The target is the bacterial small ribosomal subunit protein bS6.

Target sequence: MTKGGKMLNKYESMVVITPTLSEENAKKENESIKDFIKKNGGEILNSDEWGKKRLAYQINKFKEGYYFINYFTLDSTKLTKLDRFYKLHEYVIRNNILTK

Starting nanobody, numbered sequentially along the chain: QWQLVESGGGLVQAGGSLRLSCTASGFTVSDYDMGWYRQTAGNEREWVAFILSNGDLDYADSVKGRFTISRDNAKNTVYLQMNSLKPEDTAVYYCAAVVARIIDPFSGYTRYWGQGTPVTVSS

Predicted complex (target, then binder):
């Protein structure tokens, strides 16, 4: 994808929002993430909401939270800004970003 | 034990200045991403200013040009210089350290918080 001479790549990002929020407020946090992507020239292709889940990823450890998967385009030079957004926003407790 | 102790809050008139300090014990501030958050009554805590371990700075749009974050490694202390204060800057200010972890397949964060220092800006 090309926009204004920039190369937009496709990404998939899973985000886990703290379970201490209500479901409504967790959705608002994911909307803020989608808005940030759009503000940086990206496009949201799809967004899946898995709701409140617990995933076992290590013995005796799991992370309850609201799970969202966002599918989007973004200039690869802006990926660091998205990483920083996740780090700075207290309610994001886990994330990944995969290139597609 | 990791501790963060904030100081420097208080009451100030609009247009005034305050300098907040956050002194760490149990770890070295330059090894981690350090920053300031603030919280007004009834609202989510929001980030304000950050200094990354590599020295990069980041500011929320609402404070750019008015607030400056800095680090004094000899004193193991992070500062927030707040100038041209406005009533909407009234909040409890929290210092935080952010430790990134990789927990396959995720990146995660552990955030260590100070107890906060209240700032009131009167009109």
């Amino acid at each position: 994808m090309t926009k204004g001479g920039k190369m937009l790549n496709k990404y998939e990002s899973m985000v886990v929002i703290t379970p201490t929020l209500s479901e409504e407020n967790a959705k608002k946090e994911n909307e803020s993430i989608k808005d940030f992507i759009k503000k940086n020239g990206g496009e949201i292709l799809n967004s899946d909401e898995w709701g409140k889940k617990r995933l076992a990823y290590q013995i005796n450890k799991f992370k309850e939270g609201y799970y969202f998967i966002n599918y989007f385009t973004l200039d690869s030079t802006k990926l660091t800004k998205l990483d920083r957004f996740y780090k700075l926003h207290e309610y994001v407790i886990r994330n990944n970003i995969l290139t597609k | 034990q990791w501790q963060l102790v904030e100081s420097g809050g208080g009451l100030v008139q609009a247009g005034g200045s305050l300098r907040l300090s956050c002194t760490a014990s149990g770890f070295t501030v330059s090894d981690y991403d350090m920053g300031w958050y603030r919280q007004t009554a009834g609202n989510e805590r929001e980030w304000v200013a950050f200094i990354l371990s590599n020295g990069d700075l980041d500011y929320a749009d609402s404070v750019k040009g008015r607030f400056t974050i800095s680090r004094d490694n000899a004193k193991n202390t992070v500062y927030l210089q707040m100038n041209s204060l406005k009533p909407e800057d009234t909040a409890v200010y929290y210092c935080a350290a952010v430790v990134a972890r990789i927990i396959d397949p995720f990146s995660g964060y552990t955030r260590y918080w100070g107890q906060g220092t209240p700032v009131t800006v009167s009109s």

All structures and outcomes here are computed, not measured, with each effect judged by comparing predicted interfaces.

Trial 1 makes F50V and D56E in the nanobody's CDR2. In the starting design, which is the first parent, Phe50 rests against target Leu88 and Asp56 forms a salt bridge with target Arg84. Predicted binding is greatly reduced. The model cannot place the variant reliably, so there are no new contacts to read. Valine may cover Leu88 less well, or the longer glutamate may meet Arg84 awkwardly, but the two effects cannot be separated.

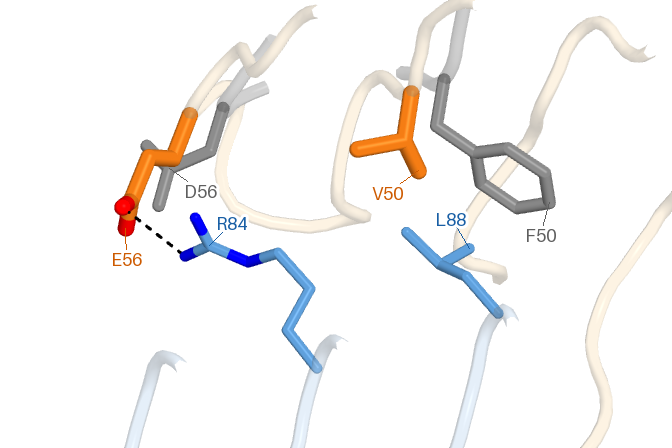
F50V and D56E beside target Arg84 and Leu88, with old side chains in gray, new ones in orange and target residues in blue. Here and below, any dashes link polar atoms that lie close in one sampled model; some don't hold up in repeat predictions, and the text doesn't count them.

Trial 2 pairs F50I with R111Y. Phe50 contacts target Leu88, while Arg111 in CDR3 lies against target Glu90 and hydrogen-bonds to the backbone of Tyr86, Lys87, His89, Glu90 and Val92. The calculation strongly disfavors the pair and yields no dependable pose. Arginine can donate hydrogen bonds to several carbonyls where a helix ends, which tyrosine cannot imitate. That is a plausible cause, although F50I may contribute.

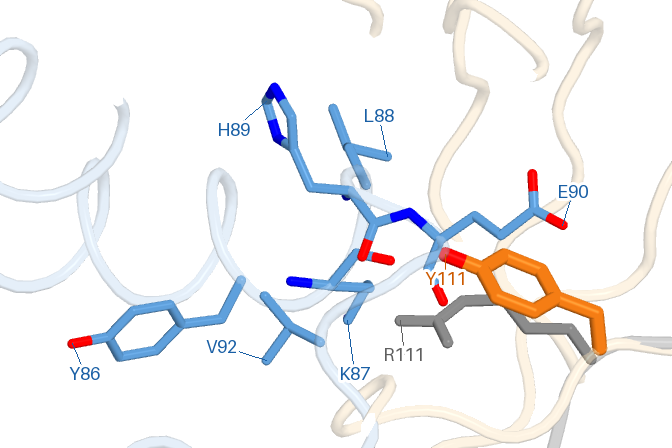
R111Y, overlaid on the parent's pose, with target Tyr86 through Glu90 and Val92.

Trial 3 is Y109E, at a CDR3 tyrosine that sits against target Tyr86 and Lys87. This variant is far less likely to bind, by the model, and its placement is uncertain. A glutamate might seem a natural partner for Lys87, but the site probably needs the ring's broad surface more than a complementary charge.

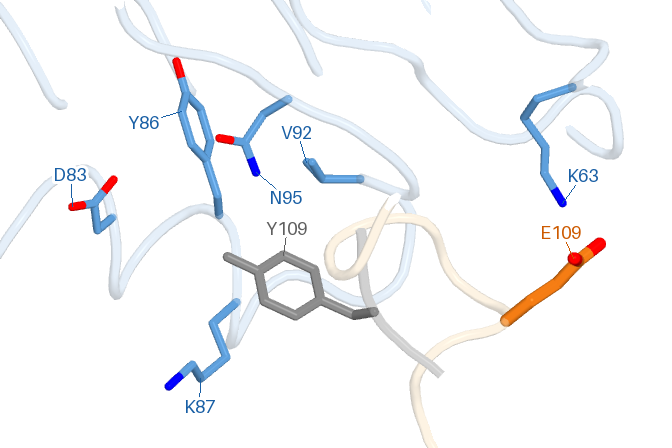
Y109E, superimposed on the parent's pose, near target Asp83, Tyr86, Lys87, Val92 and Asn95.

Trial 4 introduces G108N in CDR3, where the glycine only grazes target Ile93 and Arg94. Predicted binding is greatly improved, and the variant becomes the parent. Asn108 lies against Arg94 and hydrogen-bonds to it, and neighboring Tyr109 gains contact with target Val92. Elsewhere, the nanobody loses the salt bridges from Asp56 to target Arg84 and from Asp61 to target Lys39, along with Asp58's packing against Arg84. The closer CDR3 fit apparently outweighs those losses.

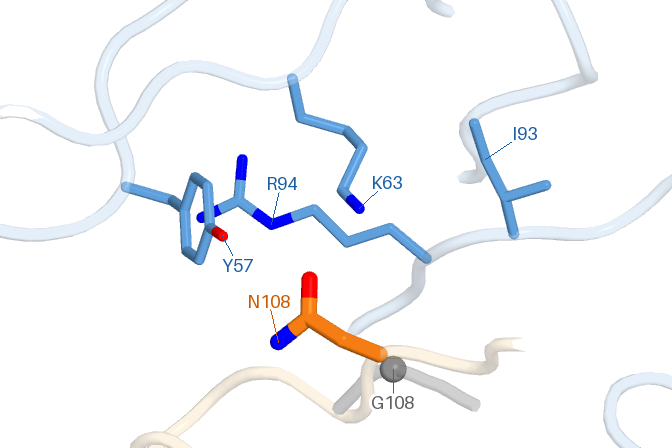
G108N with target Tyr57, Lys63, Ile93 and Arg94.

Trial 5 tests A100T, at a CDR3 alanine with no consistent target contact. The predicted effect is negative. Thr100 makes no lasting contact either, but the pose shifts. Nanobody Ser107 loses its backbone hydrogen bond with target Asn95, and Phe106 leaves target Asn96. In exchange, Asp56 and Asp58 recover their lost contacts with target Arg84, and Arg45 gains a backbone hydrogen bond to target Tyr91. The branched threonine may act indirectly by reshaping the loop.

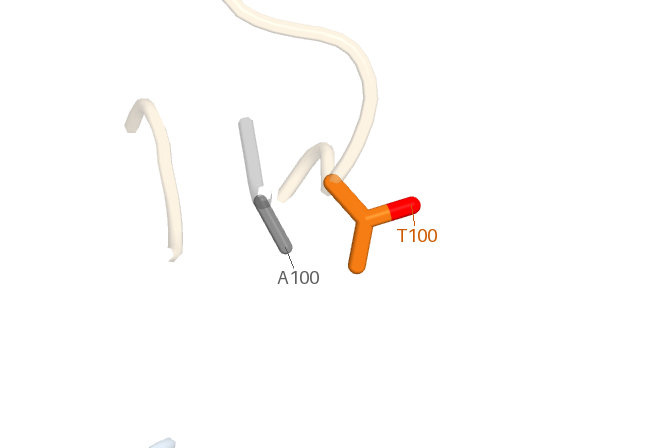
A100T, with no target residue near enough to draw.

Trial 6 combines Y109Q and R111N. In this parent, Tyr109 touches target Tyr86, Lys87 and Val92, pairs its backbone with that of Ile93, and hydrogen-bonds to Asn95. Arg111 holds the target backbone around Glu90. Together the substitutions are expected to hurt badly, and no reliable complex emerges. Both amides can hydrogen-bond, but they probably lack the ring's bulk and the arginine's reach.

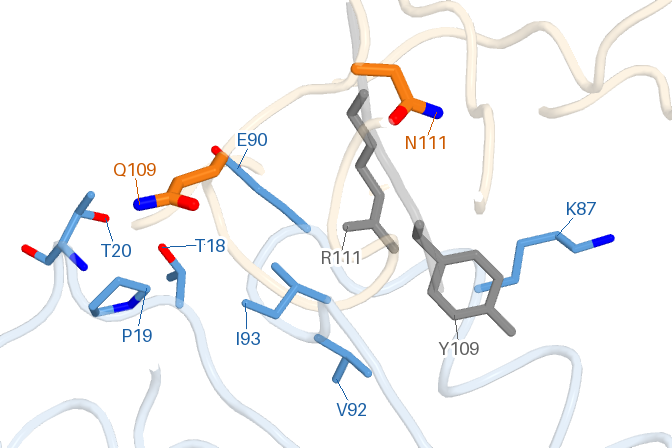
Y109Q and R111N, laid onto the parent's pose, with target residues including Lys87, Glu90, Val92 and Ile93.

Trial 7 makes F106T in CDR3, where the phenylalanine nestles against target Met14, Arg94 and Asn96. Predicted binding falls sharply, and the model finds no convincing arrangement. Threonine is likely too small to span this patch of the target's sheet as the aromatic ring does.

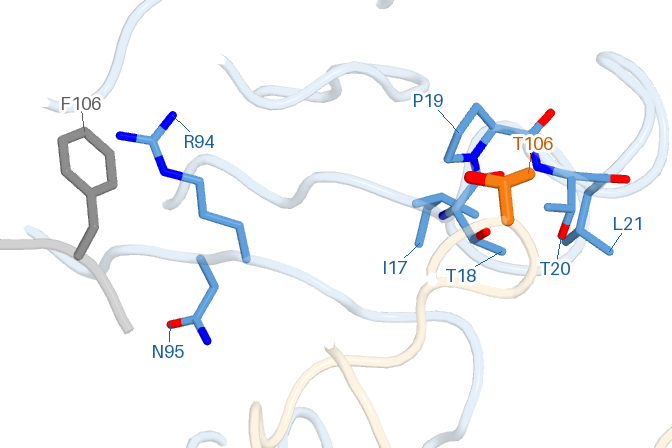
F106T, overlaid on the parent's pose, with target Ile17 through Leu21, Arg94 and Asn95.

Trial 8 is S107G, at a CDR3 serine whose backbone hydrogen-bonds to the backbone of target Asn95. The substitution is heavily disfavored by the calculation, leaving no trustworthy pose. Glycine has the atoms to make the same bond, so the likely problem is extra flexibility where the chain needs to hold its shape.

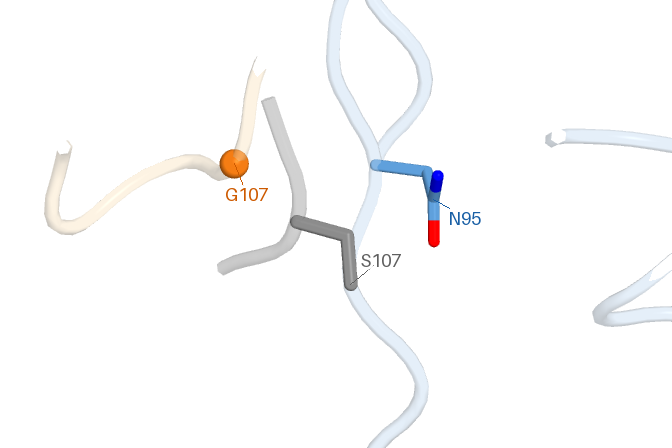
S107G beside target Asn95.

Trial 9 brings together L52Y and S107L. Leu52 in CDR2 just brushes target Arg84, and Ser107 makes its backbone bond with target Asn95. The predicted effect is positive, and both substitutions pass into the new parent. Tyr52 now lies against Arg84, while Leu107 keeps the bond to Asn95. Nanobody Asp56 packs against Arg84 and takes over the salt bridge from Asp58, and Val98 gains contact with target Lys87. The ring may give the arginine a broader surface to rest on, and leucine may preserve the backbone shape better than glycine, but neither substitution can be credited alone.

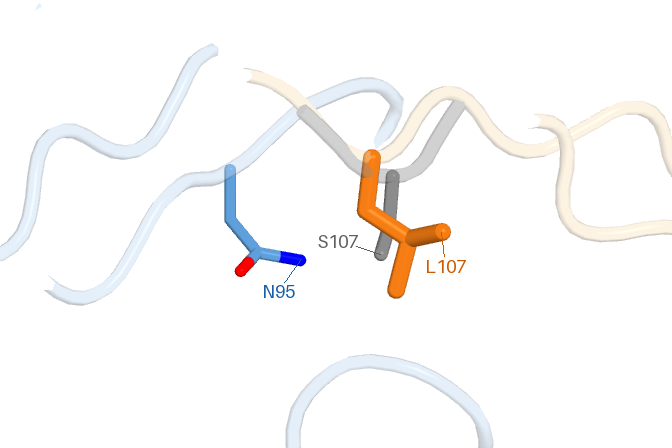
S107L beside target Asn95.

Trial 10 removes a hydroxyl with Y109F. Here Tyr109 contacts target Tyr86, Lys87, Val92 and Ile93, hydrogen-bonds to Asn95, and makes backbone bonds to Asn60 and Ile93. By the model, the variant is less likely to bind. Phe109 retains only the Lys87 contact, which suggests that the hydroxyl, probably through Asn95, helps seat the whole residue.

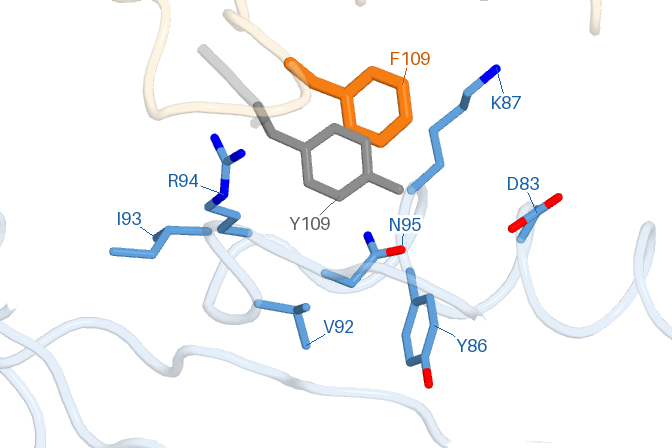
Y109F with target Asp83, Tyr86, Lys87 and Val92 through Asn95.

Trial 11 couples N54Q with Y109R. Asn54 in CDR2 has only a glancing contact with target Arg84, whereas Tyr109 has the network just described. The predicted effect is strongly negative, with no well-defined pose. Losing the tyrosine is the likelier cause, given the single substitutions at that position, and an arginine might also be repelled by target Lys87. The share due to N54Q is unknown.

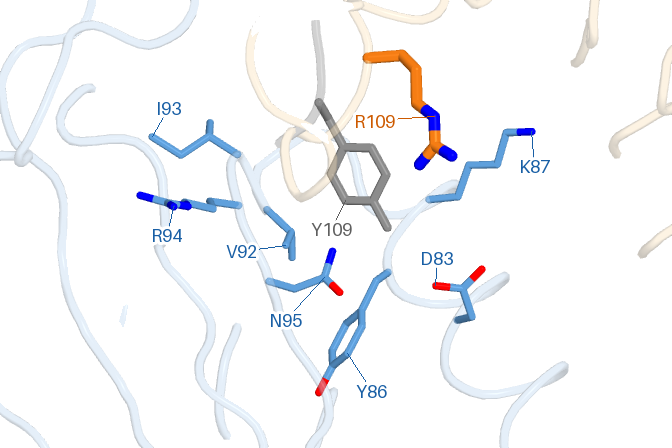
Y109R with target Asp83, Tyr86, Lys87 and Val92 through Asn95.

Trial 12 makes N108D and R111Y. Asn108 touches target Ile59 and Arg94 and hydrogen-bonds to the latter, while Arg111 bonds to the target backbone around Glu90. Predicted binding is much reduced, and the model cannot settle on a complex. Aspartate could in principle pair with Arg94, so suspicion falls on R111Y, though this trial does not show how N108D would fare alone.

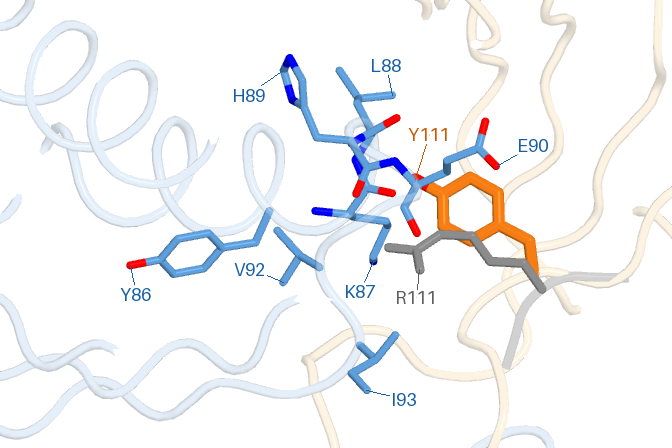
R111Y, superimposed on the parent's pose, with target Tyr86 through Glu90, Val92 and Ile93.

Trial 13 tests T110R in CDR3, where the threonine touches and hydrogen-bonds to target Asn60. The substitution is expected to hurt. Arg110 finds no stable partner on the target, so a short polar side chain seems a better match for Asn60 than a long, charged one.

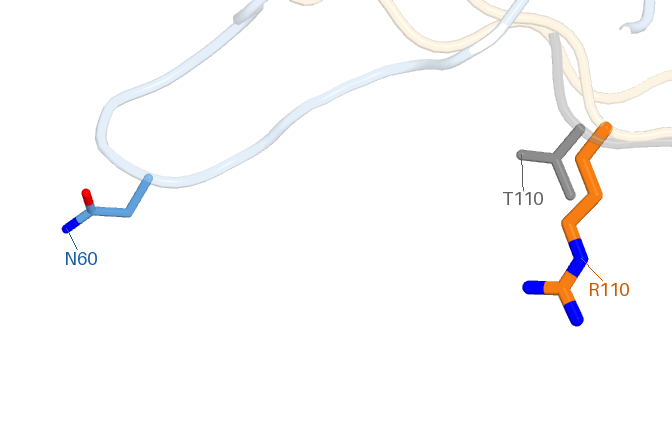
T110R beside target Asn60.

Trial 14 combines F50V and Y52D, replacing the CDR2 rings that lie against target Leu88 and Arg84, respectively. The calculation disfavors this by a wide margin. Val50 still reaches Leu88, but Asp52 makes no persistent contact, and nanobody Asp56 loses both its packing and its salt bridge with Arg84. The added acid thus brings no new salt bridge. Tyr52 may help hold Arg84 in place for Asp56, although the smaller residue at position 50 could also matter.

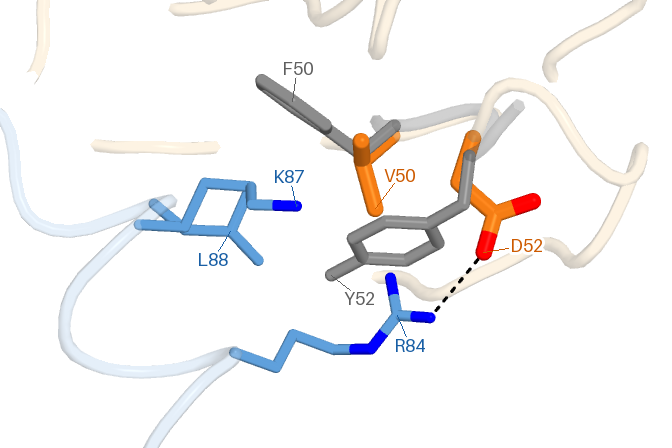
Y52D and F50V with target Arg84, Lys87 and Leu88.

Trial 15 is R111I alone, at the arginine that rests on target Glu90 and bonds to the surrounding backbone. The model rates the variant far less likely to bind and gives it no clear placement. Isoleucine's side chain cannot donate hydrogen bonds, and this isolated substitution supports the idea that losing Arg111 also hurt the earlier pairs.

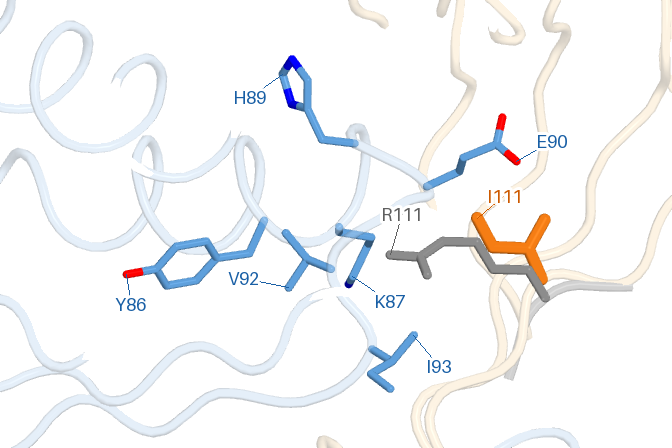
R111I, laid onto the parent's pose, with target Tyr86, Lys87, His89, Glu90, Val92 and Ile93.

Trial 16 makes P105G in CDR3, where the proline skims target Asn95 and Asn96. Predicted binding is improved, and the substitution is kept. Gly105 only brushes Asn96, so the contacts do not explain the gain. Removing proline's constraint may let the adjoining residues settle more comfortably.

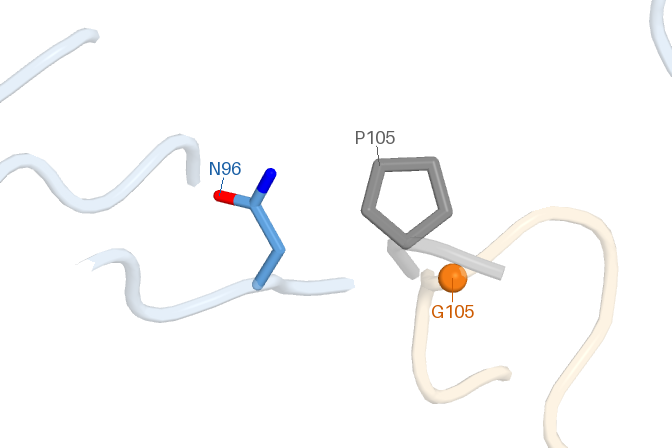
P105G beside target Asn96.

The best design overall carries L52Y, P105G, S107L and G108N. The calculation favors it strongly over the start and predicts its interface with confidence.

Final sequence: QWQLVESGGGLVQAGGSLRLSCTASGFTVSDYDMGWYRQTAGNEREWVAFIYSNGDLDYADSVKGRFTISRDNAKNTVYLQMNSLKPEDTAVYYCAAVVARIIDGFLNYTRYWGQGTPVTVSS

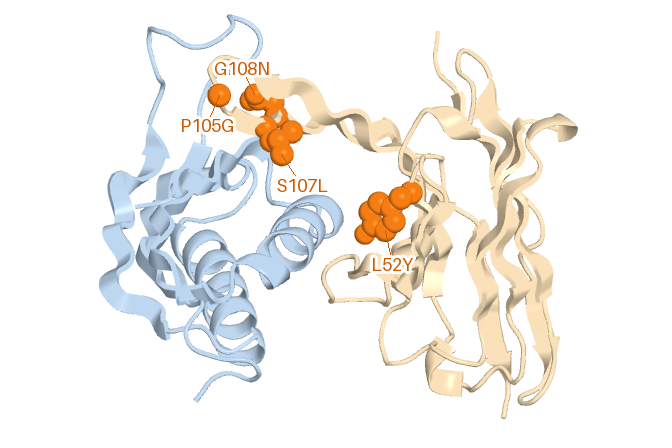
The whole final complex, with the target in pale blue, the nanobody in pale orange and the side chains that differ from the start as orange spheres.

Against this target, the predictions favor a CDR3 that grips both the end of the helix around target Lys87 and the strand from Ile93 to Asn96. On the nanobody, that means arginine at 111 to bond to the target backbone, tyrosine with its hydroxyl at 109, and a large ring such as phenylalanine at 106. Asparagine at 108 is preferred to glycine beside target Arg94, and threonine at 110 to arginine. Position 107 bonds through its backbone and accepts serine or leucine.

Outside CDR3, the favored design keeps Phe50 against target Leu88 and places Tyr52 and Asp56 against target Arg84, though these positions were only changed in pairs. Its salt bridges from Asp33 to target Lys87 and from Arg45 to target Glu90 are present but untested.

The predictions argue against replacing nanobody Tyr109 or Arg111, shrinking Phe106, putting threonine at 100, or trading an interface ring for a charge merely because an opposite charge is nearby. Flexibility depends on position: glycine is favored at 105, but disfavored at 107 and 108, where the loop lies along the target's strand.